# Editing a minibinder against a lipoyl-binding domain-containing protein

The target is a lipoyl-binding domain-containing protein from Bacteria candidate phyla.

Target sequence: MAYIISVDDKKFKVEIDKVDKGYSVRLDNKDFTVEVVDNKGSVLDLIIDNKNYTIFLEDNRVYVGGEEYNIEIIDEKVEGLLKAAKGISDKKQVVLKAPMPGLVVEVEVNQGDKVKSGQGLLIVEAMKMQNEMKAPREGTVKQILVKKGQTVNSGDTLLIIE

Starting binder: NPPSHVYIAIFATVVRVEQHGDEFRDLTDEMEARFEAAAERGDDDEMIEIADEFEERLARLRRAMFRRRR

Folding the sequences together gives this model.
């Protein structure tokens, strides 16, 4: 069995297998033998390579020798899938940019608002004409980088939809 | 050399997971199957939704595995 374990934001790949007298654990290309001496709720007594250790476990916290560690468990396959989904989510972001210099006259949405394709987002005045900038697709307003009364140049980022 | 306290914390954690049965494996296997099916359909929105759902479920399961109950 393989796990990804995060200890205070540092990640470790761990392999564990059941053996005759406990577990064989591989960590950082080293092998360890672990026997369970006692398992009483929040207390775990282990023999690791012929030495005795008492460990306390509570929620996502593990205590060894009075030191506290924040532990998170991730299956290796699941971590890969979560990273792939994040890559897809990041690619779906739409960055709305000013097509020409102008003045922001109105911001029609707030951060966190859900918008539909074609929904008005903000109004930019250029060449004495007001142009409504519209959502190119549905999504949620992640960030607004301009405010009413602000001047913008061509290519300036106005708003991000995810 | 004797293992560091970090290593000991890791050993205790994975031993506890291995002793609590198949709940963690069942959840991760379900996620993998659903995610791969969505990927085969090319449904990016479903893949994102699956990942979000399982992040929440995994966090809940981890807390339950280490929560002391009477």
């Amino acid at each position: 069995m393989a796990y990804i374990i995060s200890v205070d934001d540092k990640k470790f790949k761990v392999e564990i297998d059941k053996v005759d007298k406990g577990y064989s654990v591989r960590l950082d290309n080293k092998d360890f033998t672990v026997e369970v001496v006692d398992n009483k709720g929040s207390v775990l007594d282990l023999i690791i390579d012929n030495k005795n250790y008492t460990i306390f476990l509570e929620d996502n916290r593990v205590y060894v020798g009075g030191e506290e560690y924040n532990i998170e468990i991730i299956d290796e396959k699941v971590e890969g899938l979560l990273k792939a989904a994040k890559g897809i989510s990041d690619k779906k972001q739409v960055v709305l940019k000013a097509p020409m210099p102008g003045l922001v006259v109105e911001v029609e949405v707030n951060q966190g608002d859900k918008v539909k394709s074609g929904q008005g987002l903000l109004i930019v005045e250029a060449m004495k004409m007001q142009n409504e900038m519209k959502a190119p697709r549905e999504g949620t307003v992640k960030q607004i980088l301009v405010k009413k009364g602000q001047t913008v140049n061509s290519g300036d980022t106005l708003l991000i939809i995810e | 050399n004797p293992p560091s306290h970090v290593y000991i914390a890791i050993f205790a954690t994975v031993v506890r997971v291995e002793q609590h049965g198949d709940e963690f494996r069942d959840l991760t296997d379900e996620m993998e199957a659903r995610f791969e099916a969505a990927a085969e359909r090319g449904d990016d929105d479903e893949m994102i939704e699956i990942a979000d759902e399982f992040e929440e479920r995994l966090a809940r399961l981890r807390r339950a595995m280490f929560r002391r109950r009477r």

All structures and effects reported here come from computed predictions, not from measurements.

Candidate 1. Let's talk about Thr13Leu/Met31Phe/Arg69Ala. It was predicted to help binding, and it replaced the starting design as the reference. On the binder's first helix, Leu13 kept threonine's contacts with target Ile71 and Ile73 and added Glu72, while Phe31 took over methionine's place against target Val78, Leu81 and Leu82. Both put more nonpolar surface on greasy patches, a plausible source of the gain. Ala69, in the binder's tail, only grazed the target.

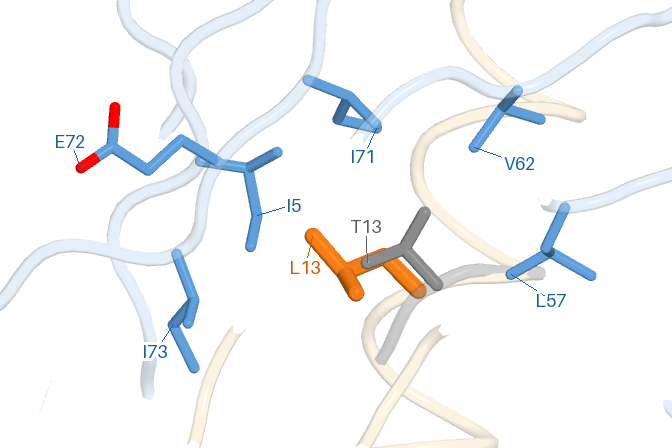
Thr13Leu near target Ile71, Glu72 and Ile73, with the old side chain in gray, the new one in orange and target residues in blue. Dashes in these pictures mark polar contacts in a single prediction; the discussion ignores those that don't recur across predictions.

Candidate 2. The Pro2Lys/Glu18Arg/Phe31Arg/Arg62Lys variant lost predicted affinity and was set aside. Arg31 gave up the packing on target Val78, Leu81 and Leu82, a hydrophobic surface poorly suited to a charge. Lys2 put a positive charge near target Lys51, and Arg18 lost the hydrogen bond to target Tyr3. Lys62 preserved the salt bridge to target Glu72, making it a less likely culprit.

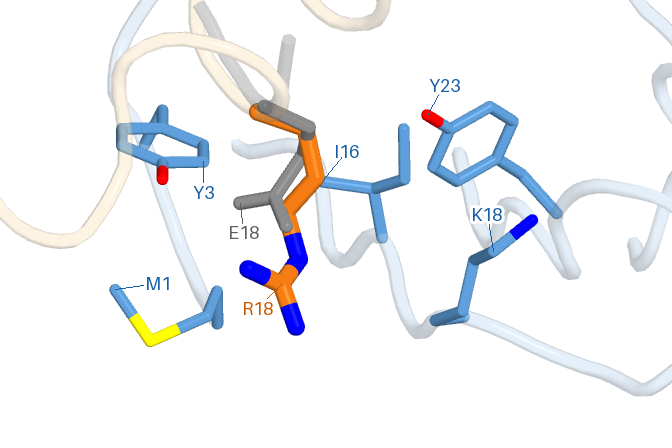
Glu18Arg beside target Met1, Tyr3, Ile16 and Tyr23.

Candidate 3. For Ala9Tyr/Phe24His/Glu36Pro, predicted affinity was down sharply. Tyr9 added target Val7 and Ile71 to alanine's contacts with Val62 and Tyr69, but a ring may be too bulky there. His24 barely reached target Tyr3 and Asp75, where phenylalanine had packed. Position 36 had no steady target contact before or after, though a proline could have strained the binder's first helix.

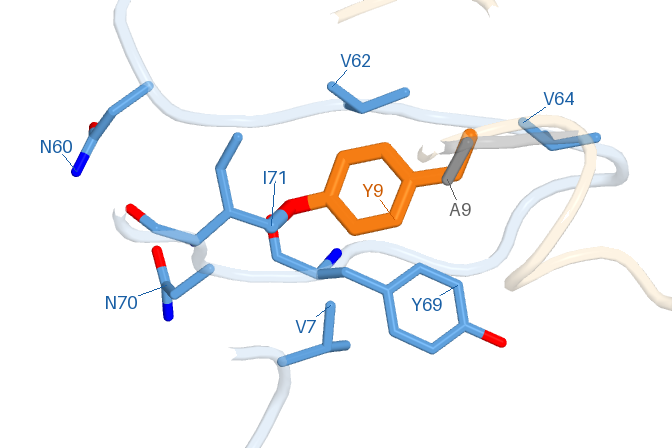
Ala9Tyr among target Val7, Val62, Tyr69 and Ile71.

Candidate 4. The modelled outcome of Pro2Ser/Arg63Leu/Phe66Trp was a less stable complex. Near the end of the binder's second helix, Trp66 stayed on target Leu57, Glu58 and Asn60, trading Arg61 and Ile71 for Asp59. Ser2 gained a hydrogen bond to target Lys51, and position 63 remained marginal. These contacts do not clearly explain the loss.

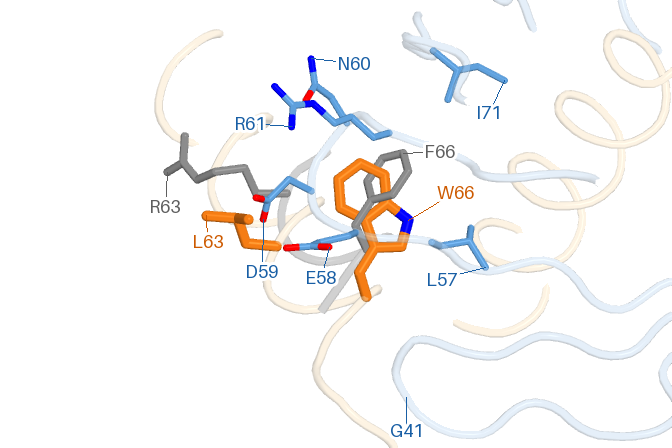
Phe66Trp and Arg63Leu by the target stretch from Leu57 to Arg61.

Candidate 5. Next came Glu32Asp/Asp44Lys/Ala69Phe, which was predicted to hurt binding. The shorter Asp32 held the salt bridge to target Lys77 but no longer reached Leu81. Lys44 stayed on target Ile88 and lost contact with Lys92, as might be expected between like charges. Phe69 found target Lys40, evidently without making up the difference.

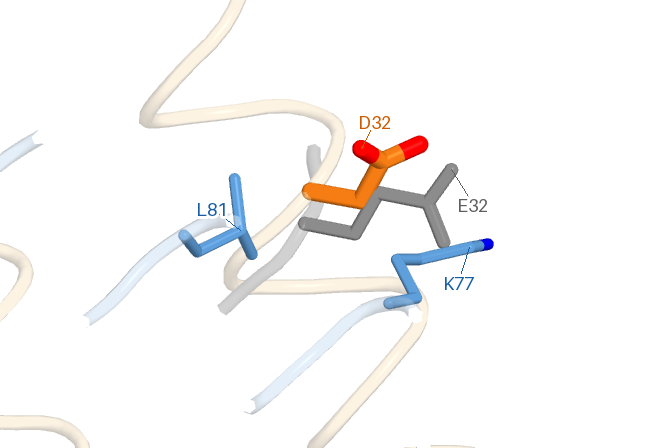
Glu32Asp next to target Lys77 and Leu81.

Candidate 6. The Tyr7Leu/Arg25Glu/Arg62Gln variant lost affinity in the prediction. Binder Tyr7 had packed on target Leu27, Asp28 and Phe32 and hydrogen-bonded to Asp28. Leucine, with neither ring nor hydroxyl, kept only Leu27. The neutral Gln62 could still bond to the target backbone but lost the salt bridge to target Glu72. Position 25 had little contact to lose.

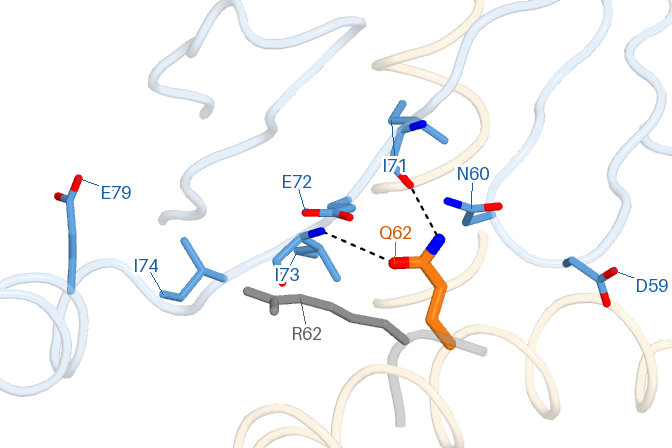
Arg62Gln near target Ile71, Glu72 and Ile73.

Candidate 7. With His5Gly/Tyr7Ile/Leu13Met, computed affinity went down. Gly5 forfeited the hydrogen bond to target Glu67 and most of the packing on Val64 and Tyr69, and glycine also tends to loosen a helix. Ile7, like leucine before it, touched only target Leu27, again suggesting that tyrosine earned its place. Met13 retained target Ile71 and Ile73 but dropped Glu72.

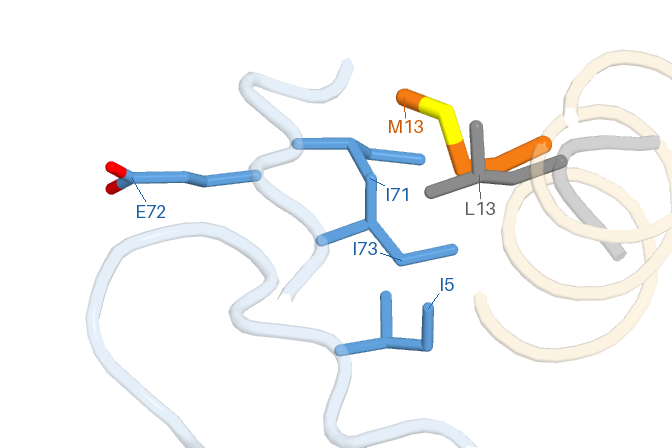
Leu13Met with target Ile5, Ile71, Glu72 and Ile73.

Candidate 8. Ala9Asn/Phe11Leu/Leu13Ala/Ala51Lys strongly destabilized the modelled complex. Asn9 placed a polar amide among target Val62, Val64 and Tyr69, where it was probably costly to bury. Ala13 shrank away from target Glu72 and Ile73, and Leu11 lost target Leu27. On the binder's second helix, Lys51 packed on target Leu82, Ala85 and Lys86, bringing its charge to a partly greasy, already positive spot.

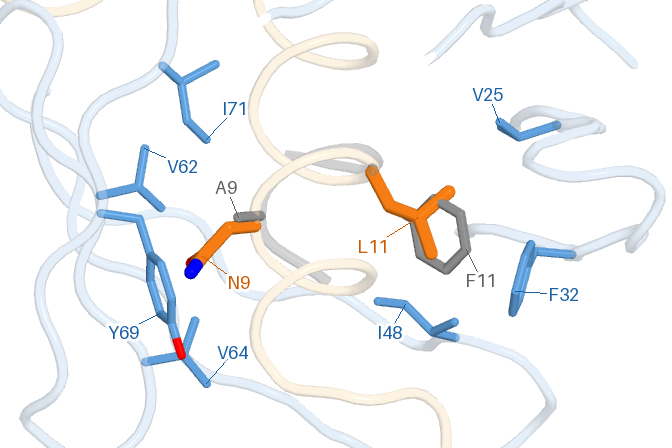
Phe11Leu and Ala9Asn with target Val25, Phe32, Ile48, Val62, Val64 and Tyr69.

Candidate 9. Consider Ile10Met/Ala12Leu/Glu18Tyr, which was predicted to hurt binding badly. Met10 left target Ile5, Val7, Phe12 and Val14 for Val25, Phe32 and Ile48, keeping only Leu27. Leu12 moved from target Ile55 to Val62 and Ile71, and Tyr18 touched only target Tyr23. Binder His5 and Tyr7 lost their hydrogen bonds too. Such wholesale changes suggest that the first helix had shifted, perhaps to make room at position 10 or 12.

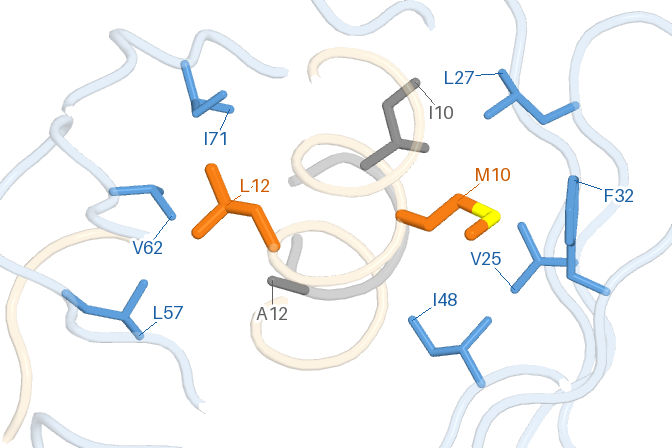
Ile10Met and Ala12Leu with target Val25, Leu27, Phe32, Ile48, Val62 and Ile71.

Candidate 10. The Ile8Leu/Ile10Gln/Phe35Met variant lost predicted affinity. Gln10 touched the same target residues as isoleucine (Ile5, Val7, Phe12, Val14 and Leu27), but all are hydrophobic, so its amide was probably a poor fit despite the matching contacts. Leu8 lost target Ile48, and Met35 lost target Ala85.

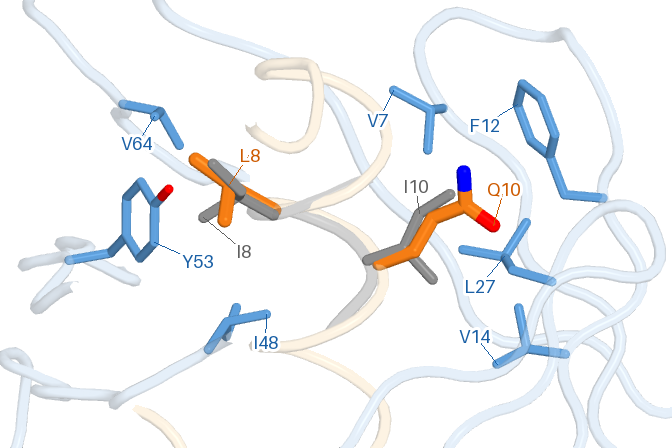
Ile10Gln and Ile8Leu with target Val7, Phe12, Val14, Leu27, Tyr53 and Val64.

Candidate 11. For His5Trp/Ala12Phe/Glu32Gln, predicted affinity fell steeply. Trp5 swapped target Tyr69 for Tyr53 and lost the hydrogen bond to Glu67. Phe12 reached beyond target Ile55 to Leu44 and Leu46. As in candidate 9, binder Tyr7 came away from target Asp28, hinting that bulk at position 12 displaces the helix. Gln32 turned the salt bridge with target Lys77 into a hydrogen bond.

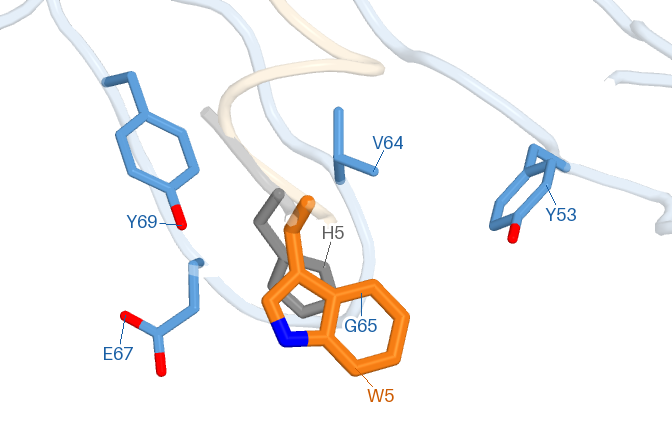
His5Trp near target Tyr53, Val64, Glu67 and Tyr69.

Candidate 12. The modelled outcome of Val6Pro/Thr28Arg/Glu32Ile/Phe66Met was a more stable complex, and it became the reference. Arg28 kept threonine's contact with target Val78 and added a salt bridge to Asp75. Ile32 gave up the salt bridge to target Lys77 but packed on Lys77, Val78 and Leu81, suiting that helix's greasy face. Met66 stayed on target Leu57 and made a backbone hydrogen bond to Ser42. Pro6, near the start of its helix where proline is more easily tolerated, kept only target Tyr69. The gain belonged to the set, and came even though binder Arg62 lost its bonds to target Glu72 and Ile73.

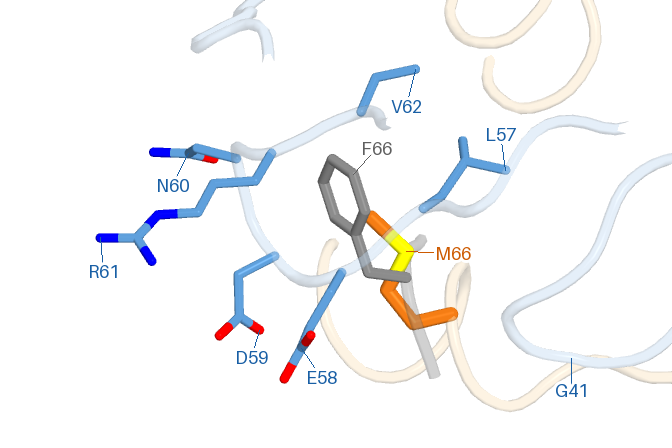
Phe66Met near target Gly41, Leu57, Asp59 and Asn60.

Candidate 13. Let's look at Pro2Glu/Glu18Arg/Ala69Gly. It left predicted binding about the same, so the reference stayed. Glu2 formed a salt bridge with target Lys51, while Arg18 kept target Ile16 and Tyr23 but lost Met1 and Tyr3. Gly69 slipped off target Lys40. Either these effects cancelled or each was small, which suggests that Glu18Arg was not the main problem in candidate 2.

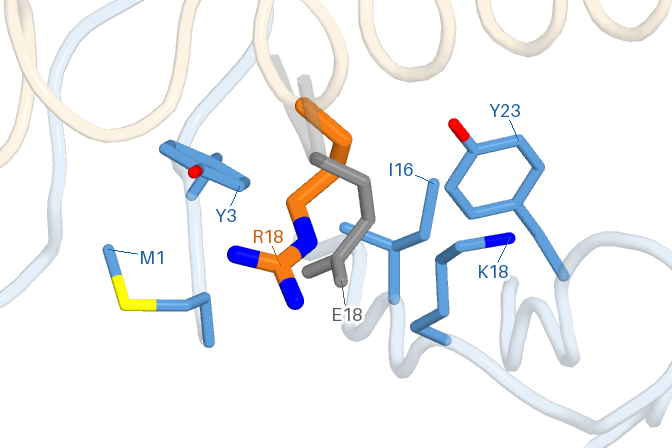
Glu18Arg with target Met1, Tyr3, Ile16, Lys18 and Tyr23.

Candidate 14. The Ile10Phe/Glu18Phe/Ile48Phe variant lost much of its predicted affinity. The prediction could not place the binder with confidence, so there were no reliable new contacts to read. Binder Ile10 had sat in the hydrophobic pocket around target Phe12, and binder Ile48 against target Ile88, Ser89 and Lys92. Crowding by a ring at either site is possible but unproven.

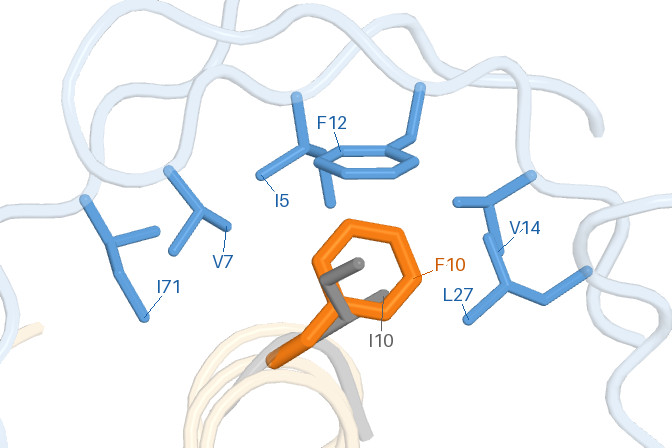
Ile10Phe with target Ile5, Val7, Phe12, Val14 and Leu27.

Candidate 15. With Pro2Ile/Val17Phe/Glu18Trp/Ala51Tyr, computed affinity was far lower. Phe17 met the same target Tyr3 and Ile73 as valine, Trp18 exchanged target Tyr3 for Lys18, and Ile2 remained peripheral. Tyr51 pressed on target Leu82 and Ala85, while binder Phe54 and Glu55 both lost Leu82. The larger side chain at position 51 may have pushed the second helix away.

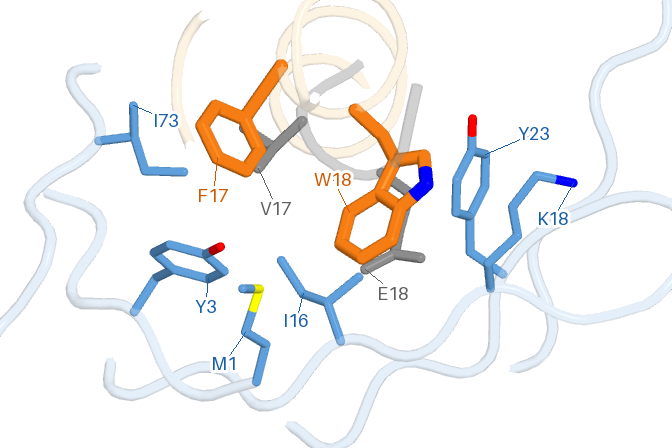
Glu18Trp and Val17Phe near target Met1, Tyr3, Ile16, Tyr23 and Ile73.

Candidate 16. Phe11Leu/Phe24Val/Ile32Val left the modelled complex about as stable as before and was not carried forward. Leu11 lost target Leu27 but still packed on Val25, Phe32, Val34 and Ile48, so a smaller hydrophobe seemed adequate. This points to the other edits in candidate 8. Val24 lost target Ile73 and Val32 lost target Val78, with little net cost.

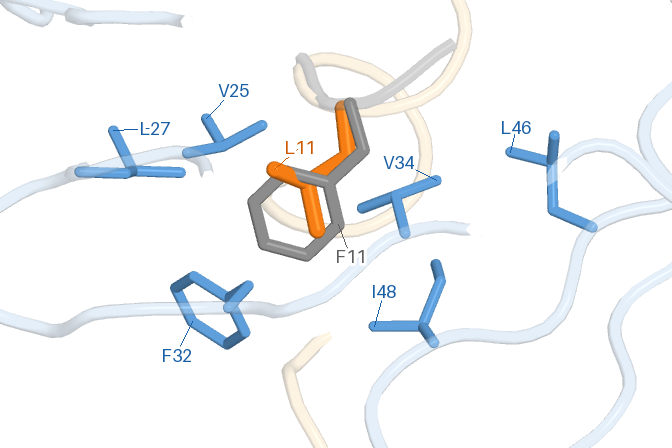
Phe11Leu among target Val25, Leu27, Phe32, Val34 and Ile48.

Candidate 17. Now take Val15Tyr/Phe54Tyr/Ala69Leu, which was predicted to hurt binding. Tyr15 extended from target Tyr23 to Val36, Asn39 and Leu44, but binder Gln19 lost its hydrogen bond to target Asn39, possibly displaced by the ring. Tyr54 matched phenylalanine's packing on target Val78 and Leu82, and Leu69 lost target Lys40.

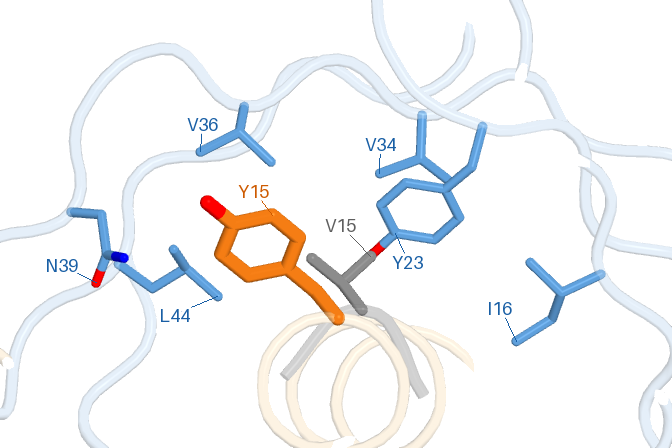
Val15Tyr near target Tyr23, Val36, Asn39 and Leu44.

Candidate 18. The Arg16Thr/Arg28Gln/Ile32Val/Ala51Gln variant lost a great deal of predicted affinity. Thr16 was too short to keep arginine's hydrogen bonds to target Asn39 and the Gly41 backbone. Gln28 replaced the salt bridge to target Asp75 with a hydrogen bond to its backbone. Gln51 packed on target Leu82 and Ala85, and binder Glu55 again lost Leu82. Val32 lost target Val78, but that had been tolerated in candidate 16, so the other edits were likelier causes.

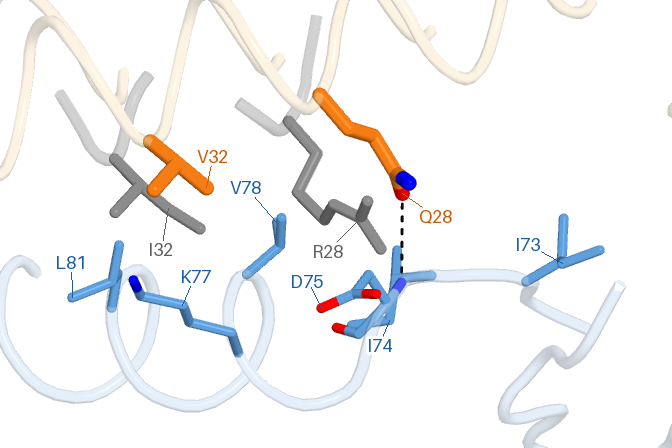
Arg28Gln and Ile32Val with target Asp75, Lys77, Val78 and Leu81.

Candidate 19. For Ile10Val/Glu18Tyr/Phe54Tyr, predicted affinity went up, making it the new reference. Val10 let go of target Val7 but kept the rest of its pocket. Nearby, binder Tyr7, Ala9 and Val14 gained target Phe12, Val7 and Tyr3 respectively, as if the helix had settled closer. Tyr18 lost the bond to target Tyr3 but packed on Met1, Ile16, Lys18 and Tyr23, and Tyr54 stayed on target Val78 and Leu82. Both tyrosine edits had appeared in losing candidates, so their value may depend on context, and valine cannot take sole credit.

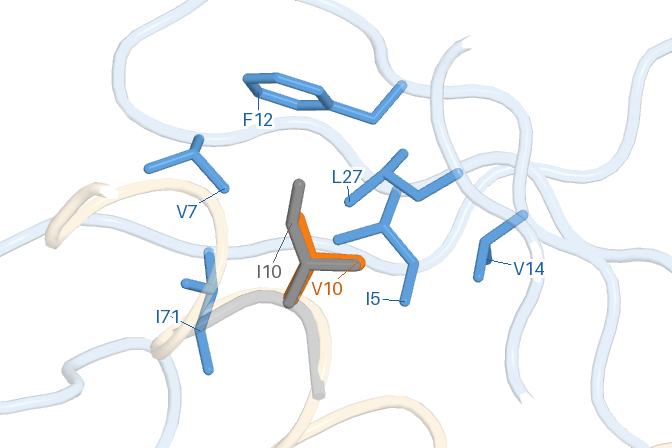
Ile10Val among target Ile5, Val7, Phe12, Val14 and Leu27.

Candidate 19 was the best design overall, combining the edits of candidates 1, 12 and 19. Its interface was modelled with confidence, and its predicted binding was far better than that of the starting design.

Final binder: NPPSHPYIAVFALVVRVYQHGDEFRDLRDEFIARFEAAAERGDDDEMIEIADEYEERLARLRRAMMRRAR

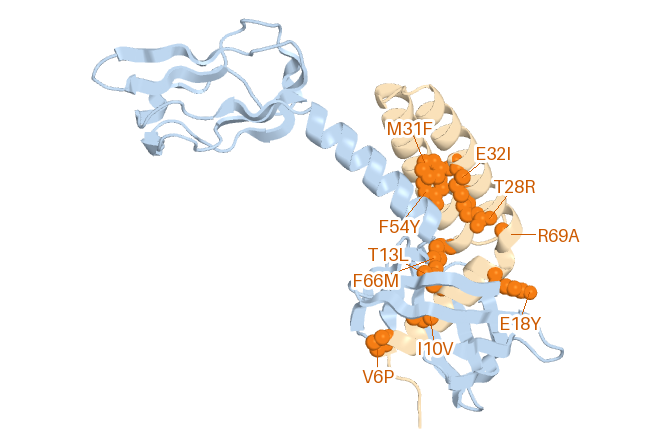
The final complex, with the target in pale blue, the binder in pale orange and side chains that differ from the start as orange spheres.

So what does this target want? Since edits always came in groups, advice on single positions is inference. The predictions favor a first helix that lays closely fitting hydrophobic side chains on the target's strands: Ile8, a compact branched residue at 10, Phe or Leu at 11, Leu13, and valines at 14, 15 and 17, with alanines at 9 and 12. Around that core, they favor Tyr7 bonding to target Asp28, Arg16 and Gln19 reaching target Asn39, and His5 against target Val64 and Tyr69. Binder position 18 seems more flexible, with tyrosine in the best design.

Along the target helix from Lys77 to Lys92, the predictions favor nonpolar packing from binder positions 31, 32, 35, 48 and 54, flanked by Arg28 pairing with target Asp75 and Asp45 with target Lys92. They disfavor larger side chains at binder positions 9, 12 and 51, polar or bulky ones at 10, a charge at 31, and the loss of Tyr7 or Arg16. Extra contacts from a bigger side chain often came with weaker predicted binding, so fit appears to matter more than size.